Client: The target is a VOC family protein from Alphaproteobacteria.

Target sequence: MSKIYHIAVKVPDVDKAKVFYKNLFGFEELKQSKVRDHTSCHLTDGVIDLAIIQYDSEDSPEAGLSGAGPCIHHFGVEVTDLESSHKQLKEMGCEILSKPGILPIKFRSPFGVVAEISPTGYFDTKHKNG

Starting minibinder: MKLKELSKNFYETENGNFKVYLSSEYITMIGEDEELGIEISLIYDKKKKKFYVEYDDKQYGPFTEEEALEKGKKFDINAEEKIKKLIKLVEEN

The two are predicted to dock like this:
Amino acid sequence: MSKIYHIAVKVPDVDKAKVFYKNLFGFEELKQSKVRDHTSCHLTDGVIDLAIIQYDSEDSPEAGLSGAGPCIHHFGVEVTDLESSHKQLKEMGCEILSKPGILPIKFRSPFGVVAEISPTGYFDTKHKNG
Amino acid sequence: MKLKELSKNFYETENGNFKVYLSSEYITMIGEDEELGIEISLIYDKKKKKFYVEYDDKQYGPFTEEEALEKGKKFDINAEEKIKKLIKLVEEN
Repeated sequence: MSKIYHIAVKVPDVDKAKVFYKNLFGFEELKQSKVRDHTSCHLTDGVIDLAIIQYDSEDSPEAGLSGAGPCIHHFGVEVTDLESSHKQLKEMGCEILSKPGILPIKFRSPFGVVAEISPTGYFDTKHKNG
Repeated sequence: MKLKELSKNFYETENGNFKVYLSSEYITMIGEDEELGIEISLIYDKKKKKFYVEYDDKQYGPFTEEEALEKGKKFDINAEEKIKKLIKLVEEN
């Protein structure tokens, strides 16, 4: 059975949002990665990878995929056979949004919702108290 | 290069710095640049025999092996050694 391991939320200010979620729910910060057009902060409850994403501009290729402004941008599923699942996405009428060879494989369902598939072990949500 | 299997066709390098996906069509190497903290992807398209580098929401390529090695010296990220590792993976797979 495939498992949901990842949720990405789009926010106006990643530093404020991560503090909010860490203080309110006690989520642990796994990492923060900076790029020129967006910043992603990964939090976890020990099971789910919660990515807090700030785009510098709505012009980023992925910023508007789930609408303008703050939202749940997409969720991610770890699958046991990525190549087979990729074929199934196409056969079931999904639009593949990721470029060839890129992981995770991002897609839009026939009813319009954006999600991703990745191989088992892609998201490391095991908490270590360092 | 020694790889630890995480799941079907999905691996981690021995030092844990990169994840590797081996498919019928692509070899994908995913890691983080140590200096900039930016996630990078290096892709080899087996059918086209071309390399791609992706970071900062931009994809660079297609490259021949020679072009990839030369370009690897010029990227903001520390890509040359990572590209050499991908070339070894291509030779082994």

Consultant: All the structures and binding effects here come from computation rather than measurement.

Client: The first variant combines Glu54Met and Gln59Asp, on neighboring binder strands. Glu54 rests against target Ile102, and Gln59 against target Lys99. What happens?

Consultant: The pair is predicted to be harmless but no help, so the starting design remains the reference. Met54 still meets Ile102, Asp59 forms a salt bridge with Lys99, and binder Asp56 gains a backbone hydrogen bond to target Arg36. An exposed salt bridge may barely repay the cost of displacing water.

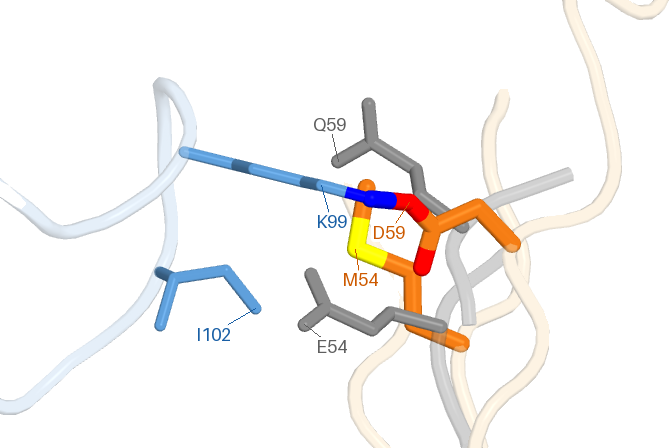
Glu54Met and Gln59Asp beside target Lys99 and Ile102, with old side chains in gray, new ones in orange and target residues in blue. These views use one predicted model apiece and draw its polar contacts as dashes; the text goes by what most predictions agree on, which may be fewer bonds.

Client: What about Gln59Glu alone, making that neighbor of target Lys99 acidic at the same length?

Consultant: It comes out level in the prediction and is not kept. Glu59 only grazes Lys99, so the opposite charges apparently find no useful pairing.

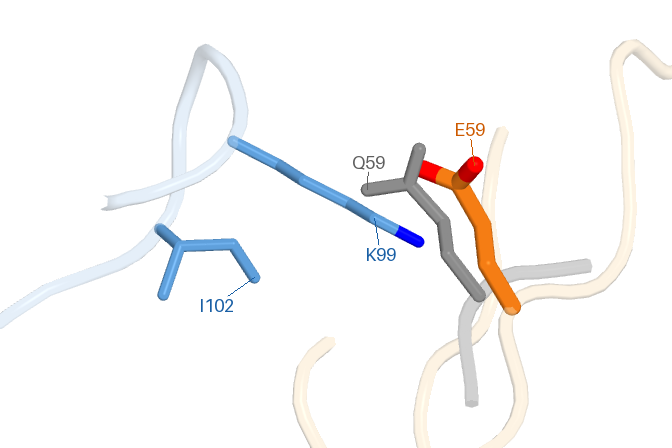
Gln59Glu with target Lys99 and Ile102.

Client: Binder Ser24, in a loop, hydrogen bonds to target Glu83 through both backbone and side chain. How does Ser24Asn fare?

Consultant: Affinity is expected to stay about the same, and the serine stays. Asn24 has no lasting contact with the target, but binder Tyr21 picks up a hydrogen bond to Glu83 and touches target Pro119, which may compensate.

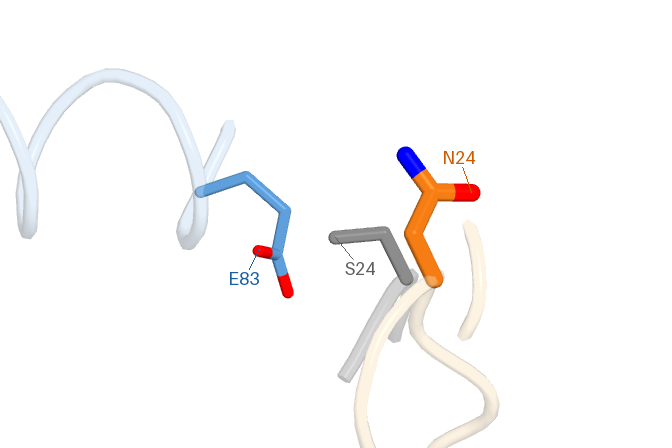
Ser24Asn with target Glu83.

Client: And Glu54Asn, shortening the binder side chain that lies on target Ile102?

Consultant: That is computed to be neutral, leaving the reference unchanged. Asn54 still reaches Ile102, so this contact seems not to require glutamate's length or charge.

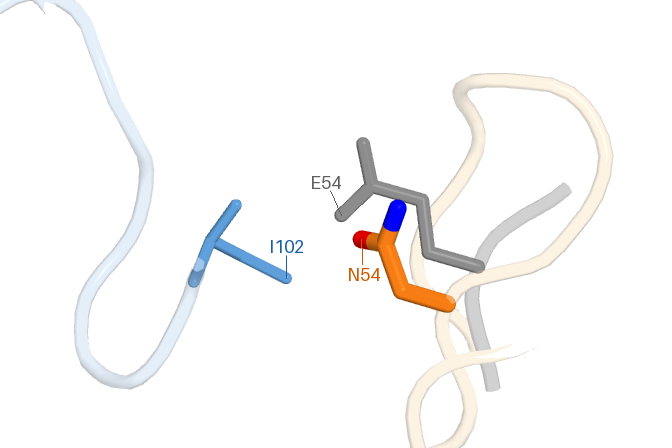
Glu54Asn with target Ile102.

Client: Next come Ser23Arg and Ile30Phe together. The binder's loop residue Ser23 only brushes target Glu83, while Ile30, on its fourth strand, sits against target Leu103.

Consultant: This variant comes out far behind in the prediction and is dropped. Arg23 makes a salt bridge with Glu83 and a hydrogen bond to target His86, and Phe30 touches target Leu103 and Tyr122. Meanwhile, binder Ser24 loses a hydrogen bond to Glu83, and binder Lys8 stops packing against target Asp81. The larger side chains may disturb the fit, but neither can be blamed individually.

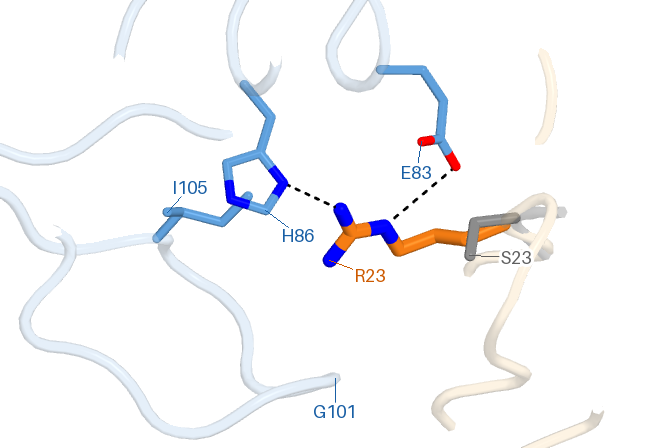
Ser23Arg with target Glu83, His86, Gly101 and Ile105.

Client: What does Gln59Tyr do? On the binder's seventh strand, the glutamine touches just target Lys99.

Consultant: It is expected to enhance affinity, and this variant becomes the reference. Tyr59 keeps the Lys99 contact, extends across target Pro100 and Ile102, and hydrogen bonds to the Pro100 backbone. The ring probably suits the nonpolar surface of this loop while the hydroxyl finds a polar partner, a combination the acidic replacements could not offer.

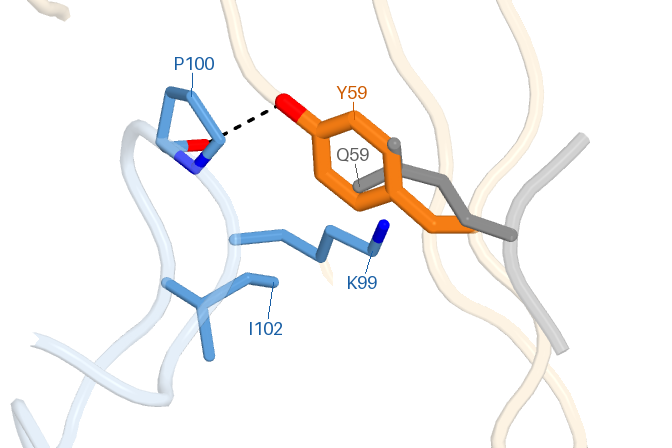
Gln59Tyr with target Lys99, Pro100 and Ile102.

Client: Binder Ile43, on the fifth strand, lies against Gly101 and Ile102 in that same target loop. How about Ile43Asn?

Consultant: The edit is computed to be unfavorable, so the isoleucine stays. Asn43 keeps Gly101 but loses Ile102, and binder Phe10 slips off target Gly121. A polar amide is probably a poor substitute for a branched hydrocarbon against this patch.

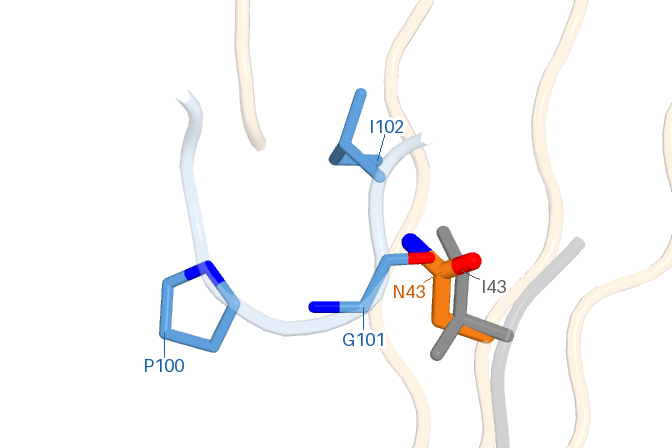
Ile43Asn with target Pro100, Gly101 and Ile102.

Client: In a binder loop, Asp56 leans on target Arg36 and hydrogen bonds to its backbone. What comes of Asp56Asn?

Consultant: It is predicted to be harmless, with no gain to carry forward. Asn56 preserves both interactions, suggesting that shape and hydrogen bonding matter more than charge in this reference.

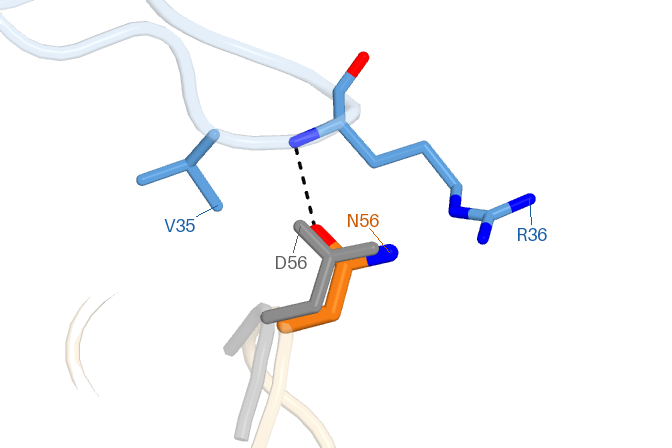
Asp56Asn with target Val35 and Arg36.

Client: Now take Lys19Leu with Asp57Glu. Lys19, on the binder's third strand, scarcely reaches target Gly121 and Tyr122. The loop residue Asp57 hydrogen bonds to target His38 and sits near the like charge of target Asp37.

Consultant: Together they come out ahead in the prediction, and both join Tyr59 in the new reference. Leu19 settles on target Thr125. Glu57 trades the hydrogen bond for packing against target Val35 and His38, though it remains near Asp37. Binder Leu6 also reaches Thr125, and binder Glu12 and Glu39 form salt bridges with target Lys128 and Lys126, respectively, while binder Phe10 loses target Gly121. Better packing at either site could explain the gain, and the credit cannot be divided.

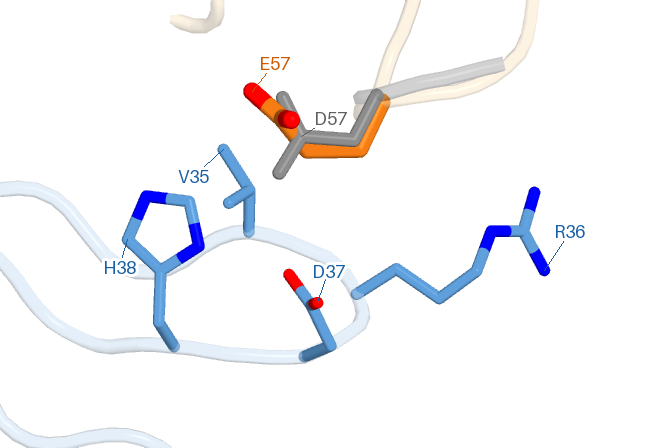
Asp57Glu with target Val35, Arg36, Asp37 and His38.

Client: Binder Lys58 lies against target Arg36, putting positive charges close together. What is the effect of Lys58Ile?

Consultant: Little change in affinity is expected, and the lysine is retained. Ile58 keeps the packing without the like charge, so the repulsion may have been mild, perhaps screened by water.

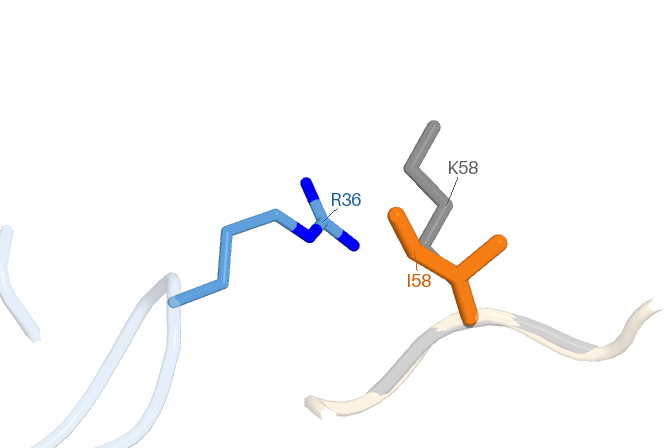
Lys58Ile with target Arg36.

Client: How about Asn17Lys with Tyr26Glu? Asn17 is in a binder loop with no persistent target contact, and Tyr26, on the fourth strand, covers target Pro100 and Gly101.

Consultant: The prediction puts this variant roughly even with the reference, which stands. Lys17 makes no steady contact either, and Glu26 touches only Gly101. The ring's contact with Pro100 appears dispensable, at least in this combination.

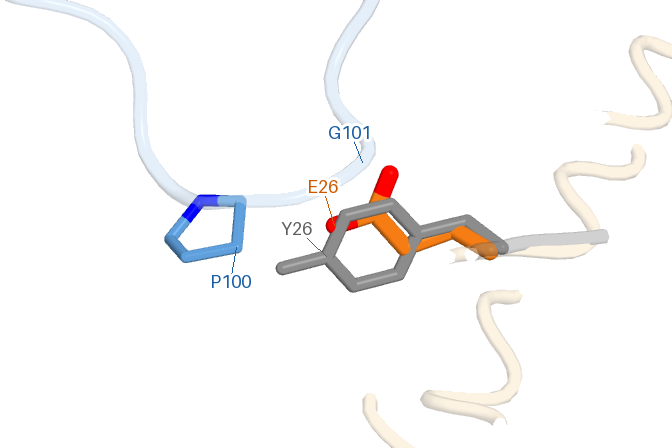
Tyr26Glu with target Pro100 and Gly101.

Client: Ser41Thr and Glu54Gln both face target Ile102. Ser41, on the binder's fifth strand, hardly touches it, whereas Glu54 rests on it.

Consultant: The combination is computed to be neither favorable nor unfavorable, and is set aside. Both Thr41 and Gln54 pack against Ile102. Threonine's extra methyl may add little where other binder residues already cover that side chain.

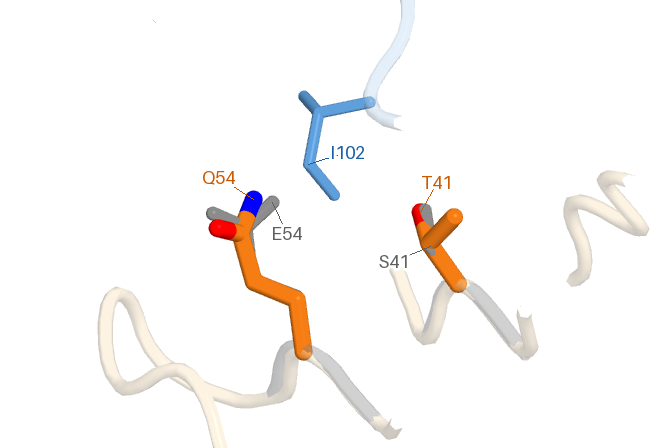
Ser41Thr and Glu54Gln with target Ile102.

Client: On the binder's first strand, Leu6 contacts target Thr125. What does Leu6Ile give?

Consultant: A tie in the prediction, so the leucine stays. Ile6 holds on to Thr125 and also touches target Gly121, but that addition seems too minor to matter.

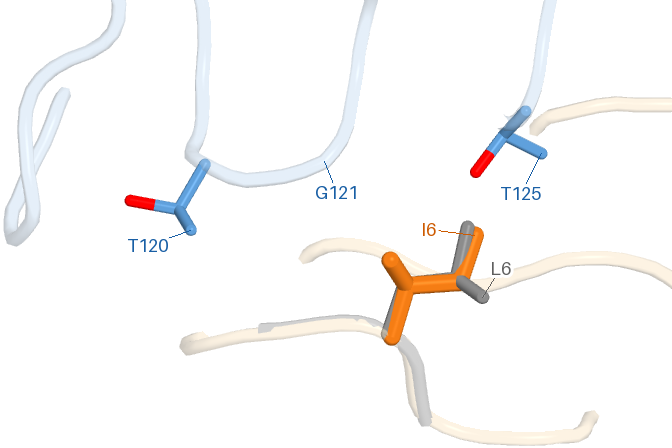
Leu6Ile with target Thr120, Gly121 and Thr125.

Client: And Leu6Arg, putting a charge where that leucine meets target Thr125?

Consultant: This too is predicted to be harmless, and is not adopted. Arg6 leaves Thr125 and hydrogen bonds to the backbone of target Gly121, which binder Phe10 touches again. Binder Leu19 loses Thr125, and the salt bridges from binder Glu12 and Glu39 disappear. Either the new contacts compensate, or those around this target helix are individually worth little.

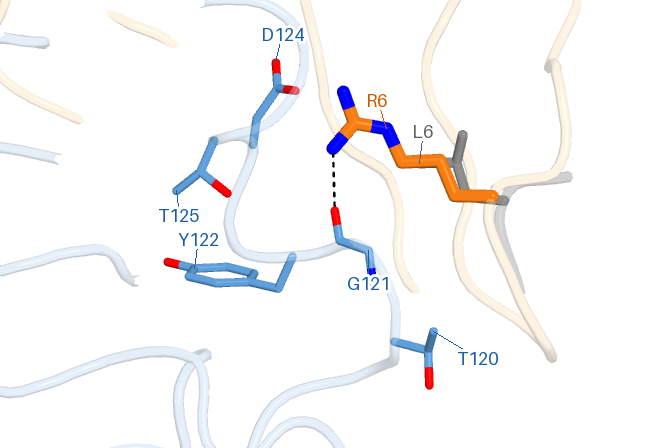
Leu6Arg with target Thr120, Gly121, Tyr122, Asp124 and Thr125.

Client: Consider Glu12Trp with Asp56Val. Glu12, on the binder's second strand, touches target Thr125 and pairs with target Lys128. Asp56 now holds target Arg36 through packing, backbone hydrogen bonds and a salt bridge.

Consultant: These edits are expected to reduce affinity and are discarded. Trp12 and Val56 still rest on Thr125 and Arg36, but their polar interactions are gone, and binder Leu6 loses Thr125. Since the Lys128 bridge vanished without penalty under Leu6Arg, the loss at Arg36 is a plausible cause, although tryptophan's bulk could also be responsible.

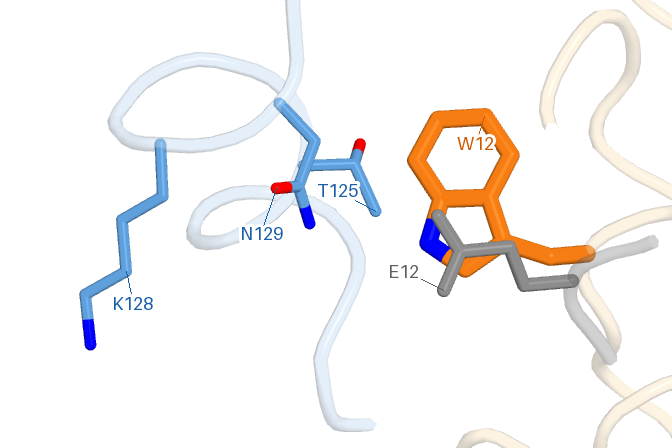
Glu12Trp with target Thr125, Lys128 and Asn129.

Client: What if Asp56Asn is paired with Tyr59Asp? Asp56 has that hold on target Arg36, and Tyr59 spans target Lys99, Pro100 and Ile102.

Consultant: The variant is predicted to be harmful, so the reference stands. Asp59 forms a salt bridge with Lys99 but gives up Pro100 and Ile102. Asn56 now only skims Arg36, and binder Leu19 loses target Thr125. Removing the tyrosine probably matters, given its earlier benefit. However, Asp56Asn was harmless in a reference where Asp56 had no salt bridge to lose, so it may contribute here.

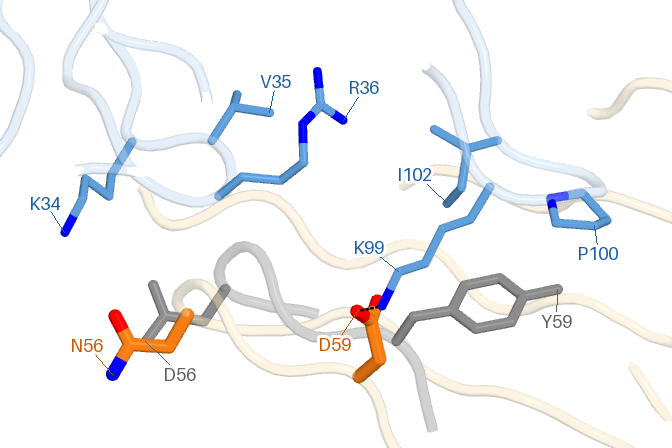
Asp56Asn and Tyr59Asp with target Lys34, Val35, Arg36, Lys99, Pro100 and Ile102.

Client: Tyr21, on the binder's third strand, lies against target Leu82 and Leu103 and hydrogen bonds to the backbone of target Glu83. How does Tyr21His do?

Consultant: It comes out about even in the prediction and is not kept. His21 loses the hydrogen bond but touches both leucines, and binder Phe10 and Thr28 also reach Leu103. A smaller ring seems sufficient here.

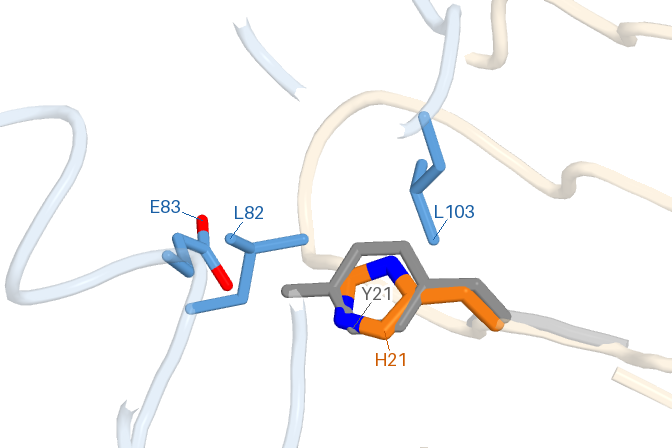
Tyr21His with target Leu82, Glu83 and Leu103.

Client: What about Glu54Arg, reversing the binder's charge beside target Ile102?

Consultant: The reversal is computed to be neutral, and the glutamate remains. Arg54 packs on Ile102 like every other residue tried there. The contact probably uses the carbons near the backbone, leaving the tip free to vary.

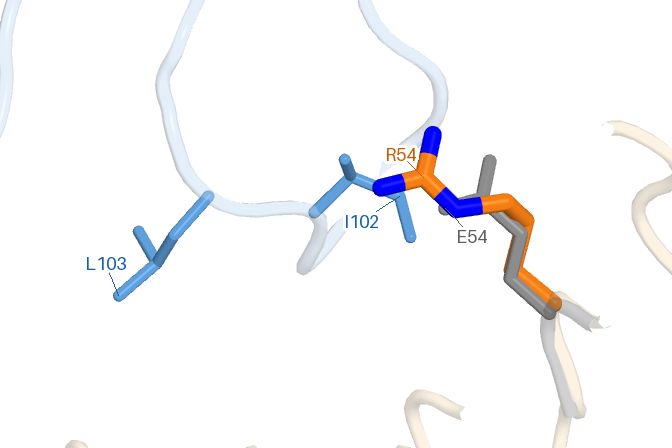
Glu54Arg with target Ile102 and Leu103.

Client: And Tyr21Ile with Glu39Asn? Tyr21 meets target Leu82, Leu103 and the Glu83 backbone, while Glu39, on the binder's fifth strand, pairs with target Lys126.

Consultant: This variant falls behind in the prediction and is not carried forward. Ile21 retains only Leu103, Asn39 has no stable target contact, and binder Leu6 loses target Thr125. Histidine kept Leu82 without penalty, and the Lys126 bridge was expendable under Leu6Arg. That points toward the loss of Leu82 packing, though neither edit is tested alone.

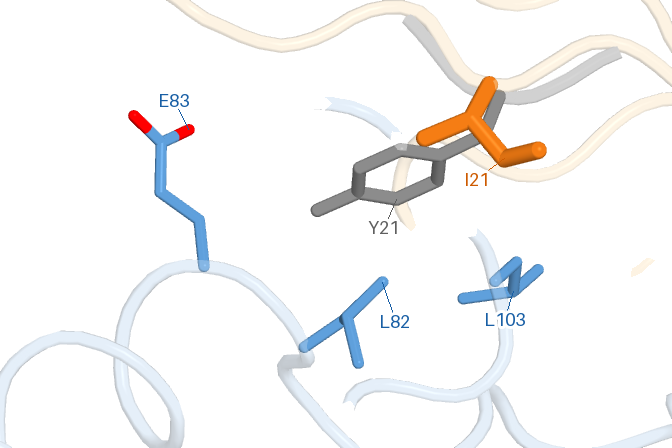
Tyr21Ile with target Leu82, Glu83 and Leu103.

Client: Which design is best overall?

Consultant: The one carrying Lys19Leu, Asp57Glu and Gln59Tyr. It is expected to bind more tightly than the starting design, and its interface is predicted with confidence.

Final sequence: MKLKELSKNFYETENGNFLVYLSSEYITMIGEDEELGIEISLIYDKKKKKFYVEYDEKYYGPFTEEEALEKGKKFDINAEEKIKKLIKLVEEN

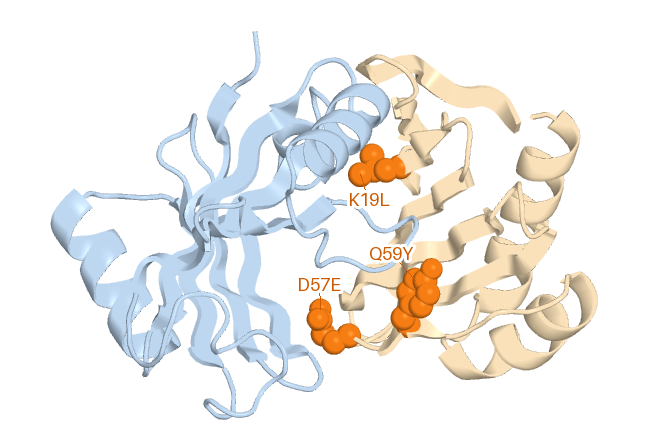
The whole final complex, with the target in pale blue, the binder in pale orange and the side chains that differ from the start as orange spheres.

Client: So what does this target want from a binder?

Consultant: Most clearly, the predictions favor covering the target loop from Lys99 to Ile102. That means tyrosine at binder position 59, combining ring packing with a backbone hydrogen bond, and a nonpolar side chain such as isoleucine at 43. With less certainty, they favor a ring at 21 spanning target Leu82 and Leu103, and a hydrogen-bonding residue such as aspartate at 56 beside target Arg36. Leucine at 19, against target Thr125, and glutamate at 57, against target Val35 and His38, are supported as a pair.

Binder positions 6, 24, 54 and 58 tolerate the replacements tried. Binder Ser7, Lys8 and Phe10 also contact the target, around its Thr120, Asp81 and Pro119, but their importance is untested.

The predictions argue against a polar amide at 43, against enlarging 23 and 30 together, and against replacing the acids at 12 and 56 together with nonpolar residues. They also discourage trading the tyrosine at 59 for a charge, since a new salt bridge does not reliably improve predicted binding to this target.